Q: The target is gas vesicle protein F (gvpF) from Haloferax mediterranei: MSDNLYTYGVIEQEDIELEIDGVAGAERVYTVDYRTLSAVVSDIDTTDPERTDEDVQVHNTVLQHVLEYDGGRTVVPMSFGMAFKNGRTLKGVMRGARRALRSALNDIEGTVELGVKIITSSEGGVSHDAIRADIGDRLSELSINETENDLFSDRLVVNKSYLVARDRRDDFDAAIDTIEEEYGDELTVQYTGPWAPYNFVDIHIGADQQRGR

The starting antibody Fv, numbered sequentially along each chain, is: VH: EVQLVESGGGLVKPGGSLRLSCAASGFTFSSYAMSWVRQTPEKRLEWVATISSGGSYTYFPDSVQGRFTISRDNAKNSLYLQMNSLRAEDTAVYYCARQKYYDFWYGYRAFDIWGQGTTVTVSS VL: DIVMTQTPLSLSVTPGQPASISCKSSQSLLHSDGKTYLNWYLQKPGQSPQLLIYEVSNRFSGVPDRFSGSGSGTDFTLKISRVEAEDVGVYYCMQGIHLPYTFGGGTKVEIK

Backbone model:
């Protein structure tokens, strides 16, 4: 095995070792510590992994697993493809990004990302703007932050990502249930997650380090 | 090896119907949104349809809405385009395309794998 | 619909020289999530289109580093730092932010 490490994300210092599928056929995901931080990594034979859709999905699956495993934790996700020659190089990058990583961990502490898509049943007379405003107000009140995603259908009235505190997750779930009950067959709700809050952090490391050597 | 292979193209009269098929191999088909994109004789590319990875969401431009239907059979790794009420302007090479970005959470971004195309000619 | 306008329509380049292709959109391609959904494709003679660049500047797997994308908002550029014979074909930009997805009209690149 080479010394190369593929990086998925950063957590508060914790020893984790999981026998799960990783990028580029890895079968083990584990942590490398740097002070109060741990990088979630797997072994890889290159520092320039091929970006396949299969491995992008594996990357996301690893992040989701770490997010929820053993009671859950805060995860700062990394973009696909951040691989380093060895643990020393990885720790050097973490040292350079330590303040940004700490700030990101603090900003998303104890949170998850939830996805909500809502489709109306037809053009049958229900105002999309009124529905969007009503549902938007109700869900926004239960979230810390939100981002709006593309509407890719005329019937798609909500397509949002929400940053939600874990201790408000049950309230958010209940709001979704209430919306489904109140609107009945007029709406279909797709409610997804939890995800690591990728849409709510702005950290891109590794790519700069590889270019900077 | 990732492959998409289209079939079902041919000559058809205006008002006729055709069903295109796309056989996928070399990847987990059910994990990807899939699209049809056509190339006109003038070499313009036009998006024609998208279906979500599970098949729950389908999308069409106004030019084909109500005439075309997209479907998939994940057990057979197959994508289909049913084209009804065909018009001369539907003449094109039809490509099956895989959406590159099953985004971390939402969306569709680009078409990373394209088939070789199947030709549809609508002519009296 | 978002109109994608490419210039030039065609480009003849001496091998080893740079090439630059412009793509302009009729609306901003910047999404509220902070990402910009602008892609580039190459269709070589007799072949299907192939993805080169996604989200403005990200090279797709296997794409040589002589290809680079840049831009923001409504103005985007694809650059080839040193054109090679294998780069001939038609280049298309595409927006992926709003339905219907739309492509530019294409820029044909030829070797002198």
């Amino acid at each position: 095995m080479s010394d190369n490490l593929y990086t998925y994300g950063v957590i508060e210092q914790e020893d984790i070792e999981l026998e799960i599928d990783g990028v580029a056929g890895a079968e083990r995901v584990y942590t490398v510590d740097y002070r109060t931080l741990s990088a979630v990594v797997s072994d890889i034979d290159t520092t320039d992994p091929e970006r396949t859709d299969e491995d992008v999905q594996v990357h996301n699956t690893v992040l989701q697993h770490v997010l929820e495993y053993d009671g859950g934790r805060t995860v700062v996700p990394m973009s696909f493809g951040m691989a380093f020659k060895n643990g020393r190089t990885l720790k050097g990058v973490m040292r350079g990004a330590r303040r940004a990583l700490r700030s990101a961990l603090n900003d998303i502490e104890g949170t998850v990302e939830l996805g909500v898509k809502i489709i109306t049943s037809s053009e049958g007379g229900v105002s999309h703007d009124a529905i969007r405003a009503d549902i938007g107000d109700r869900l926004s009140e239960l979230s810390i932050n939100e981002t709006e995603n593309d509407l890719f259908s005329d019937r798609l009235v909500v397509n949002k990502s929400y940053l939600v505190a874990r201790d408000r997750r049950d309230d958010f779930d209940a709001a979704i249930d209430t919306i489904e009950e109140e609107y009945g067959d007029e709406l279909t709700v797709q409610y997804t997650g939890p995800w690591a809050p990728y849409n709510f952090v702005d950290i891109h490391i590794g790519a700069d380090q590889q270019r900077g050597r | 090896e990732v492959q998409l292979v289209e079939s079902g193209g041919g000559l058809v009269k205006p008002g006729g119907s055709l069903r295109l098929s796309c056989a996928a191999s070399g990847f987990t088909f059910s994990s990807y949104a899939m699209s049809w994109v056509r190339q006109t004789p003038e070499k313009r590319l036009e998006w024609v349809a998208t279906i979500s990875s599970g098949g729950s969401y389908t999308y069409f431009p106004d030019s084909v809405q109500g005439r075309f239907t997209i479907s998939r059979d994940n057990a057979k790794n197959s994508l289909y385009l049913q084209m009804n009420s065909l018009r001369a302007e539907d003449t094109a090479v039809y490509y099956c395309a895989r959406q590159k970005y099953y985004d971390f959470w939402y969306g569709y971004r680009a078409f990373d794998i394209w088939g070789q195309g199947t030709t549809v000619t609508v002519s009296s | 619909d978002i109109v994608m306008t490419q210039t030039p329509l065609s480009l003849s380049v001496t091998p080893g020289q740079p090439a630059s292709i412009s793509c302009k959109s009729s609306q901003s391609l910047l999404h509220s999530d902070g990402k910009t959904y602008l892609n580039w494709y190459l269709q070589k003679p007799g072949q299907s289109p192939q993805l080169l660049i996604y989200e403005v500047s990200n090279r797709f797997s296997g794409v040589p580093d002589r290809f680079s994308g840049s831009g923001s908002g409504t103005d985007f550029t694809l650059k080839i730092s040193r054109v090679e014979a294998e780069d001939v074909g038609v280049y298309y930009c595409m927006q992926g932010i709003h339905l219907p997805y739309t492509f530019g009209g294409g820029t044909k690149v030829e070797i002198k």

A: Every structure and binding effect here comes from computation rather than measurement.

Q: The first candidate is VH Tyr102Ser in CDR-H3. The starting design has no reliable pose, so the tyrosine's contacts are unknown. Does this hurt binding?

A: No, predicted binding is essentially unchanged and still poor. The pose stays uncertain, but this candidate becomes the reference, on which further mutations are built.

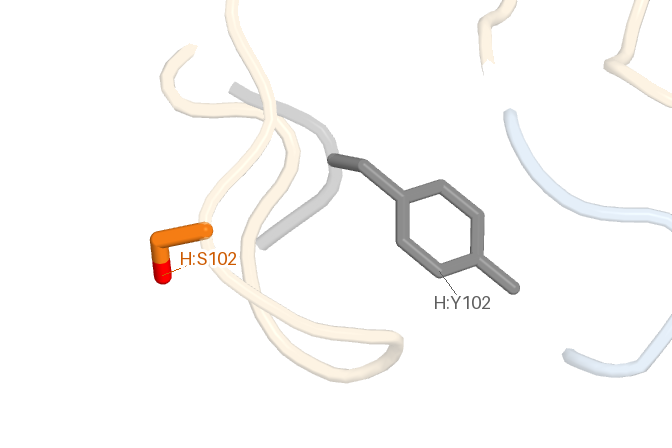
VH Tyr102Ser, old side chain gray and new orange, with no target residue (otherwise blue) near enough to draw. Here and below, any dashes link polar atoms that lie close in one sampled model; the text counts only contacts that most of the models share.

Q: Next come VH Gly107Asp in CDR-H3 and VL Leu30Tyr, Asp33Tyr and Lys35Glu in CDR-L1, again without known contacts. Does affinity improve?

A: Yes, predicted affinity improves slightly, and all four enter the reference. Without a trustworthy pose, the gain has no structural explanation.

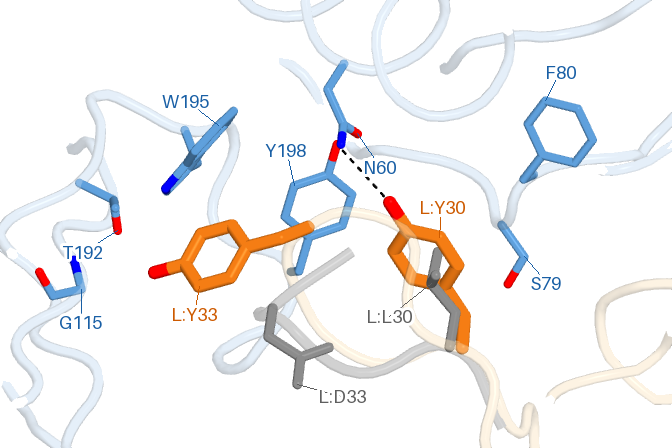
VL Leu30Tyr and Asp33Tyr, with target residues including Asn60, Ser79, Trp195 and Tyr198.

Q: What is your verdict on VL Ser28Arg, Ser32Asn and Thr36Asn, in the still unplaced CDR-L1: a help, a hindrance or neither?

A: A slight hindrance to predicted binding, so the reference stands. The pose remains too uncertain to say why.

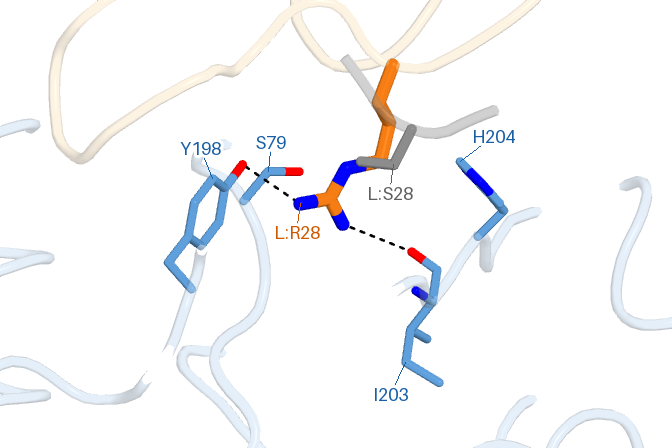
VL Ser28Arg, with target Ser79, Tyr198, Ile203 and His204.

Q: VH Ser35His in CDR-H1 and VL Ile97Thr in CDR-L3 also replace residues whose partners are unknown. Do they hurt binding?

A: Yes, they hurt modelled binding, and both are dropped. There are no dependable contacts to show which is responsible.

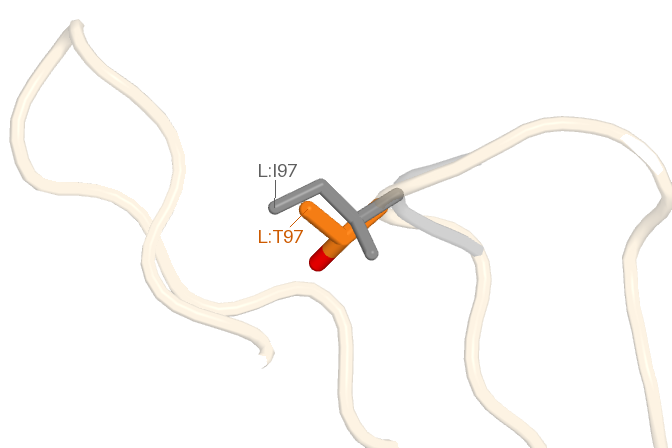
VL Ile97Thr, with no target residue close enough to show.

Q: Still without a settled pose, take VH Lys100Thr in CDR-H3, VL Ser32Asn in CDR-L1 and VL Leu99Arg in CDR-L3. Can you tell me whether affinity improves?

A: Yes, predicted affinity improves greatly, and this becomes the reference, now with a credible pose. VL Arg99 lies against target Asp150 and forms a salt bridge with it, VL Asn32 hydrogen-bonds to target Asn199, and VH Thr100 makes no lasting contact. Arginine offers a carboxylate the positive charge that leucine lacks, which plausibly anchors the complex, though no mutation is isolated here.

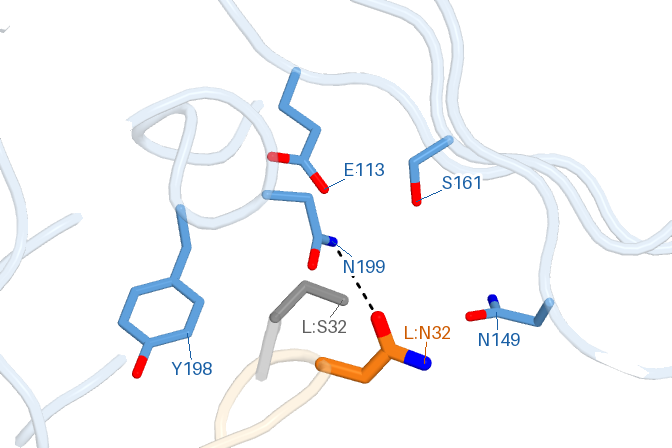
VL Ser32Asn, with target residues including Glu113, Ser161 and Asn199.

Q: VL Ser28 hydrogen-bonds to target Ser79 and Tyr198, while VL Glu55 in CDR-L2 grazes target Arg51. Are VL Ser28Arg and Glu55Tyr a help, a hindrance or neither?

A: A hindrance in the prediction, so neither is kept. VL Arg28 instead rests on target Ile203 and bonds to its backbone, while VL Tyr55 still only grazes Arg51. Hydrogen bonds appear elsewhere, but VH Ser53 loses its backbone bond to target Asp154, and VH Phe104 leaves target Ile119 and Arg155. Those losses, or removing a negative charge near Arg51, may explain the decline.

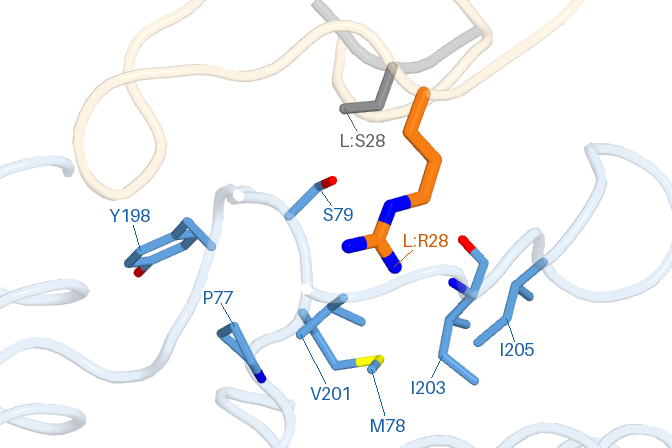
VL Ser28Arg, with target residues including Ser79, Tyr198 and Ile203.

Q: VH Tyr106 in CDR-H3 has no consistent target contact. Does VH Tyr106Lys hurt binding?

A: No, computed binding is essentially unchanged, and the reference keeps tyrosine. The lysine just brushes target Lys117, and contacts gained and lost elsewhere seem to balance.

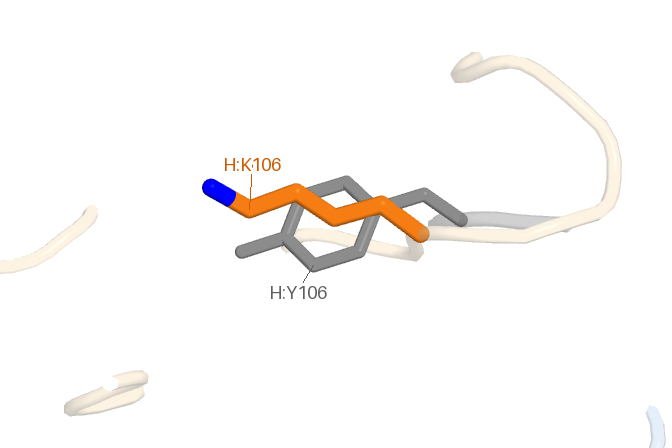
VH Tyr106Lys, with no target residue within drawing range.

Q: Now VL Ser28Arg and Glu55Tyr come with VL Gly34Asn in CDR-L1. The serine bonds to target Ser79 and Tyr198, the glutamate skims target Arg51, and the glycine backbone bonds to that arginine. Does affinity improve?

A: No, predicted affinity drops, and the reference stays. All three make hydrogen bonds: VL Arg28 to the backbones of target Tyr198 and Val201, VL Asn34 to target Asn60, and the VL Tyr55 backbone to target Arg51. However, VL Tyr30 loses its bond to Asn60, and VH Ser53 again loses target Asp154. The new bonds apparently fail to repay what is disturbed.

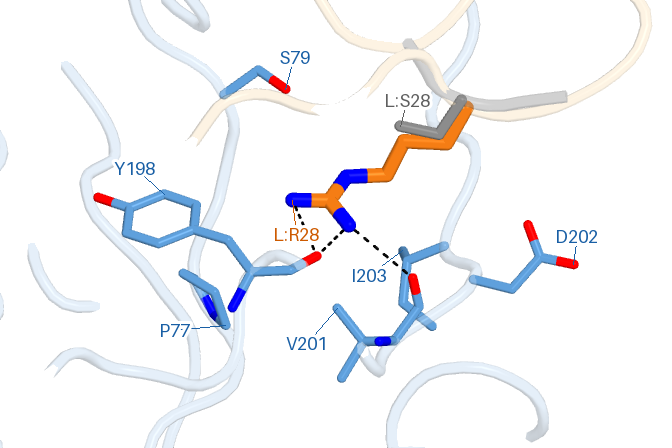
VL Ser28Arg, with target residues including Ser79, Tyr198 and Val201.

Q: VH Gln99 in CDR-H3 sits against target Phe152, and VL Ser28 still bonds to target Ser79 and Tyr198. What is your verdict on VH Gln99His with VL Ser28Arg?

A: A slight help to predicted binding, and both join the reference. VH His99 also sits against Phe152, where its flat ring may suit an aromatic neighbour. VL Arg28 only skims the target around Tyr198 and Ile203. VH Tyr57 gains a bond to the backbone of target Leu156, while VL Tyr30 loses target Asn60. Since Ser28Arg also appears in three poorer candidates, histidine is the likelier contributor, but that is an inference.

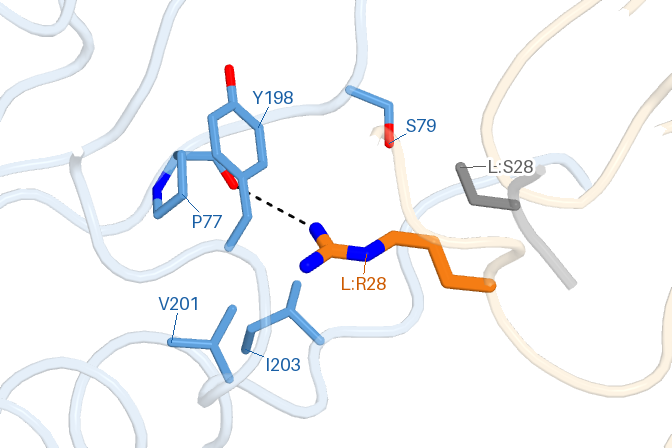
VL Ser28Arg, with target Pro77, Ser79, Tyr198, Val201 and Ile203.

Q: Neither VH Tyr108 in CDR-H3 nor VL Asn58 in CDR-L2 holds a contact with the target. Do VH Tyr108His and VL Asn58Lys hurt binding?

A: No, they help in the model, and both are carried forward. VH His108 remains unengaged, but VL Lys58 forms a salt bridge with Asp53 on a target helix. A longer, positive side chain reaching that acid is the likely reason, although the two mutations are not separated.

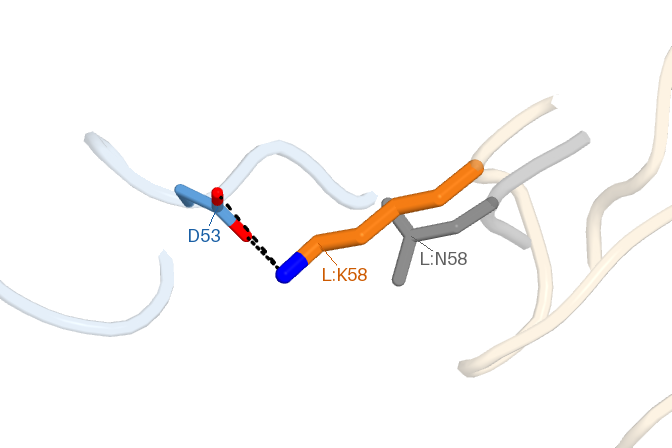
VL Asn58Lys, with target Asp53.

Q: VH Ser31 in CDR-H1 and VH Ser102 also lack stable contacts. Does affinity improve with VH Ser31Lys and the reversion Ser102Tyr?

A: No, predicted affinity is steady, and the reference is unchanged. Neither new side chain engages the target, and shifts elsewhere appear to cancel out.

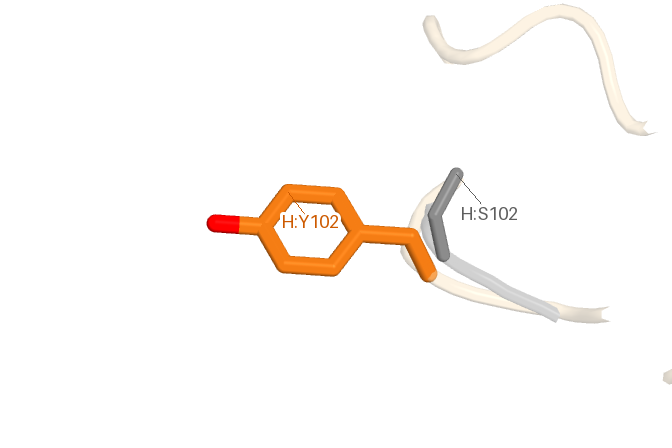
VH Ser102Tyr, with no target residue near enough to draw.

Q: In the current reference, VL Arg28 only brushes target Ile203. Is VL Arg28Gln a help, a hindrance or neither?

A: Neither, really, as computed, so arginine stays. Glutamine nestles against Ile203 and hydrogen-bonds to its backbone and to target Ser79. Meanwhile VL Thr36 loses its bond to target Arg51, and VL Lys58 its salt bridge to target Asp53, which may offset the gains.

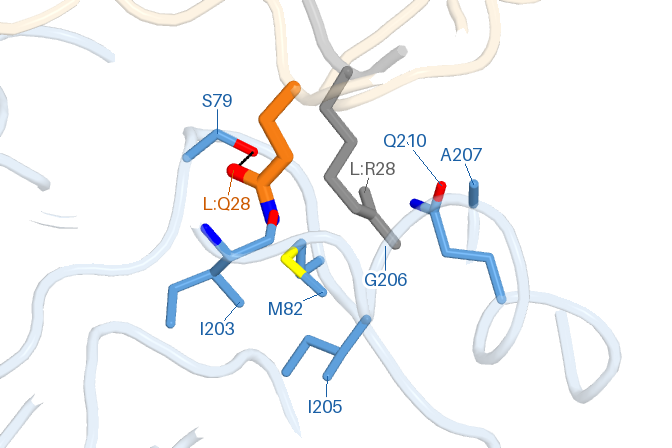
VL Arg28Gln, with target residues including Ser79, Met82 and Ile203.

Q: Does VH Ser102Tyr alone, replacing a serine with no firm target contact, hurt binding?

A: No, expected binding is essentially unchanged, and serine is retained. Tyrosine finds no stable partner either, despite some added packing elsewhere. That probably explains why the swap matters little in either direction.

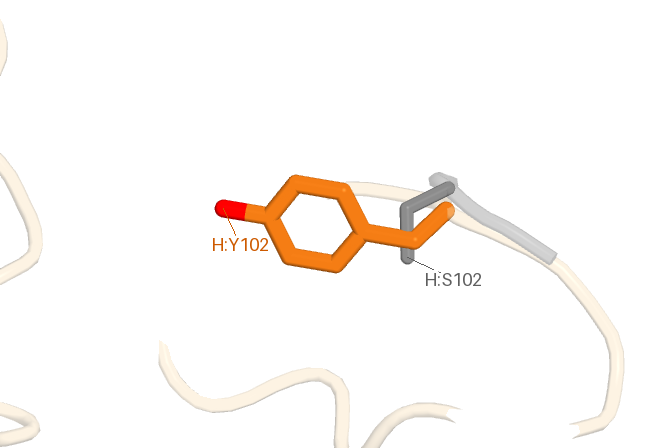
VH Ser102Tyr, with no target residue close enough to appear.

Q: VL Thr36 in CDR-L1 hydrogen-bonds to target Arg51. Does VL Thr36Asp improve affinity?

A: Yes, predicted affinity improves slightly, and this becomes the reference. The hydrogen bond gives way to a salt bridge with Arg51. The mutation stands alone, so it earns the credit, probably because it adds charge attraction to an existing polar contact.

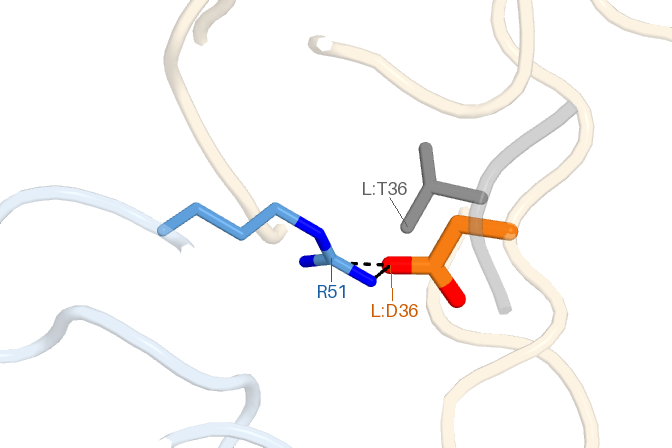
VL Thr36Asp, with target Arg51.

Q: Which design is best overall?

A: That last reference, which has a confidently modelled interface and is predicted to bind far better than the start: VH: EVQLVESGGGLVKPGGSLRLSCAASGFTFSSYAMSWVRQTPEKRLEWVATISSGGSYTYFPDSVQGRFTISRDNAKNSLYLQMNSLRAEDTAVYYCARHTYSDFWYDHRAFDIWGQGTTVTVSS VL: DIVMTQTPLSLSVTPGQPASISCKSSQRLYHNYGEDYLNWYLQKPGQSPQLLIYEVSKRFSGVPDRFSGSGSGTDFTLKISRVEAEDVGVYYCMQGIHRPYTFGGGTKVEIK

It carries VH Gln99His, Lys100Thr, Tyr102Ser, Gly107Asp and Tyr108His, plus VL Ser28Arg, Leu30Tyr, Ser32Asn, Asp33Tyr, Lys35Glu, Thr36Asp, Asn58Lys and Leu99Arg.

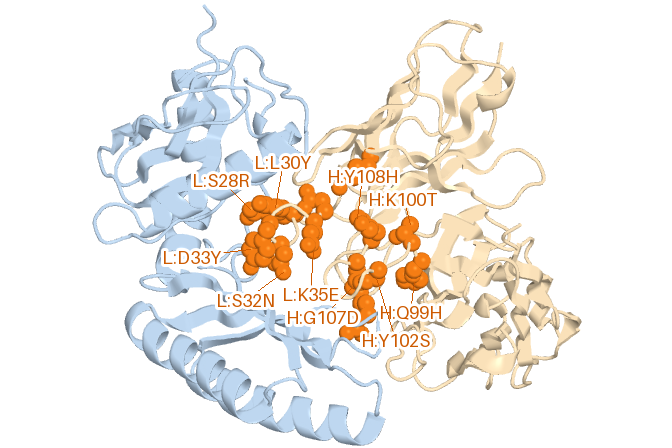
The whole final complex, target pale blue and binder pale orange, with side chains that differ from the start as orange spheres.

Q: What does this target want from a binder?

A: The predictions favor complementary charges: VL Arg99 for target Asp150, VL Lys58 for target Asp53, and VL Asp36 for target Arg51. Only the last is tested alone.

They also favor enclosing target Phe152 with VH Ala33, Thr50, Ser52, His99 and Arg109, while the small serines and glycines from VH Ser52 to Ser56 hydrogen-bond to target Asp154, largely through their backbones. Aromatic rings supply further packing: VH Phe104 and Trp105 around target Ile119, VL Tyr30 against target Ser79 and Tyr198, and VL Tyr33 against target Trp195. Both tyrosines bond to target Asn60 in the final model, and polar VL Asn32 bonds to target Ser161 and Asn199.

The predictions argue against chasing new bonds around VL position 28 at the expense of established ones. Combinations containing VL Glu55Tyr are best avoided, as is VH Ser35His paired with VL Ile97Thr. The swaps at VH positions 31, 102 and 106, which scarcely engage the target, offer little.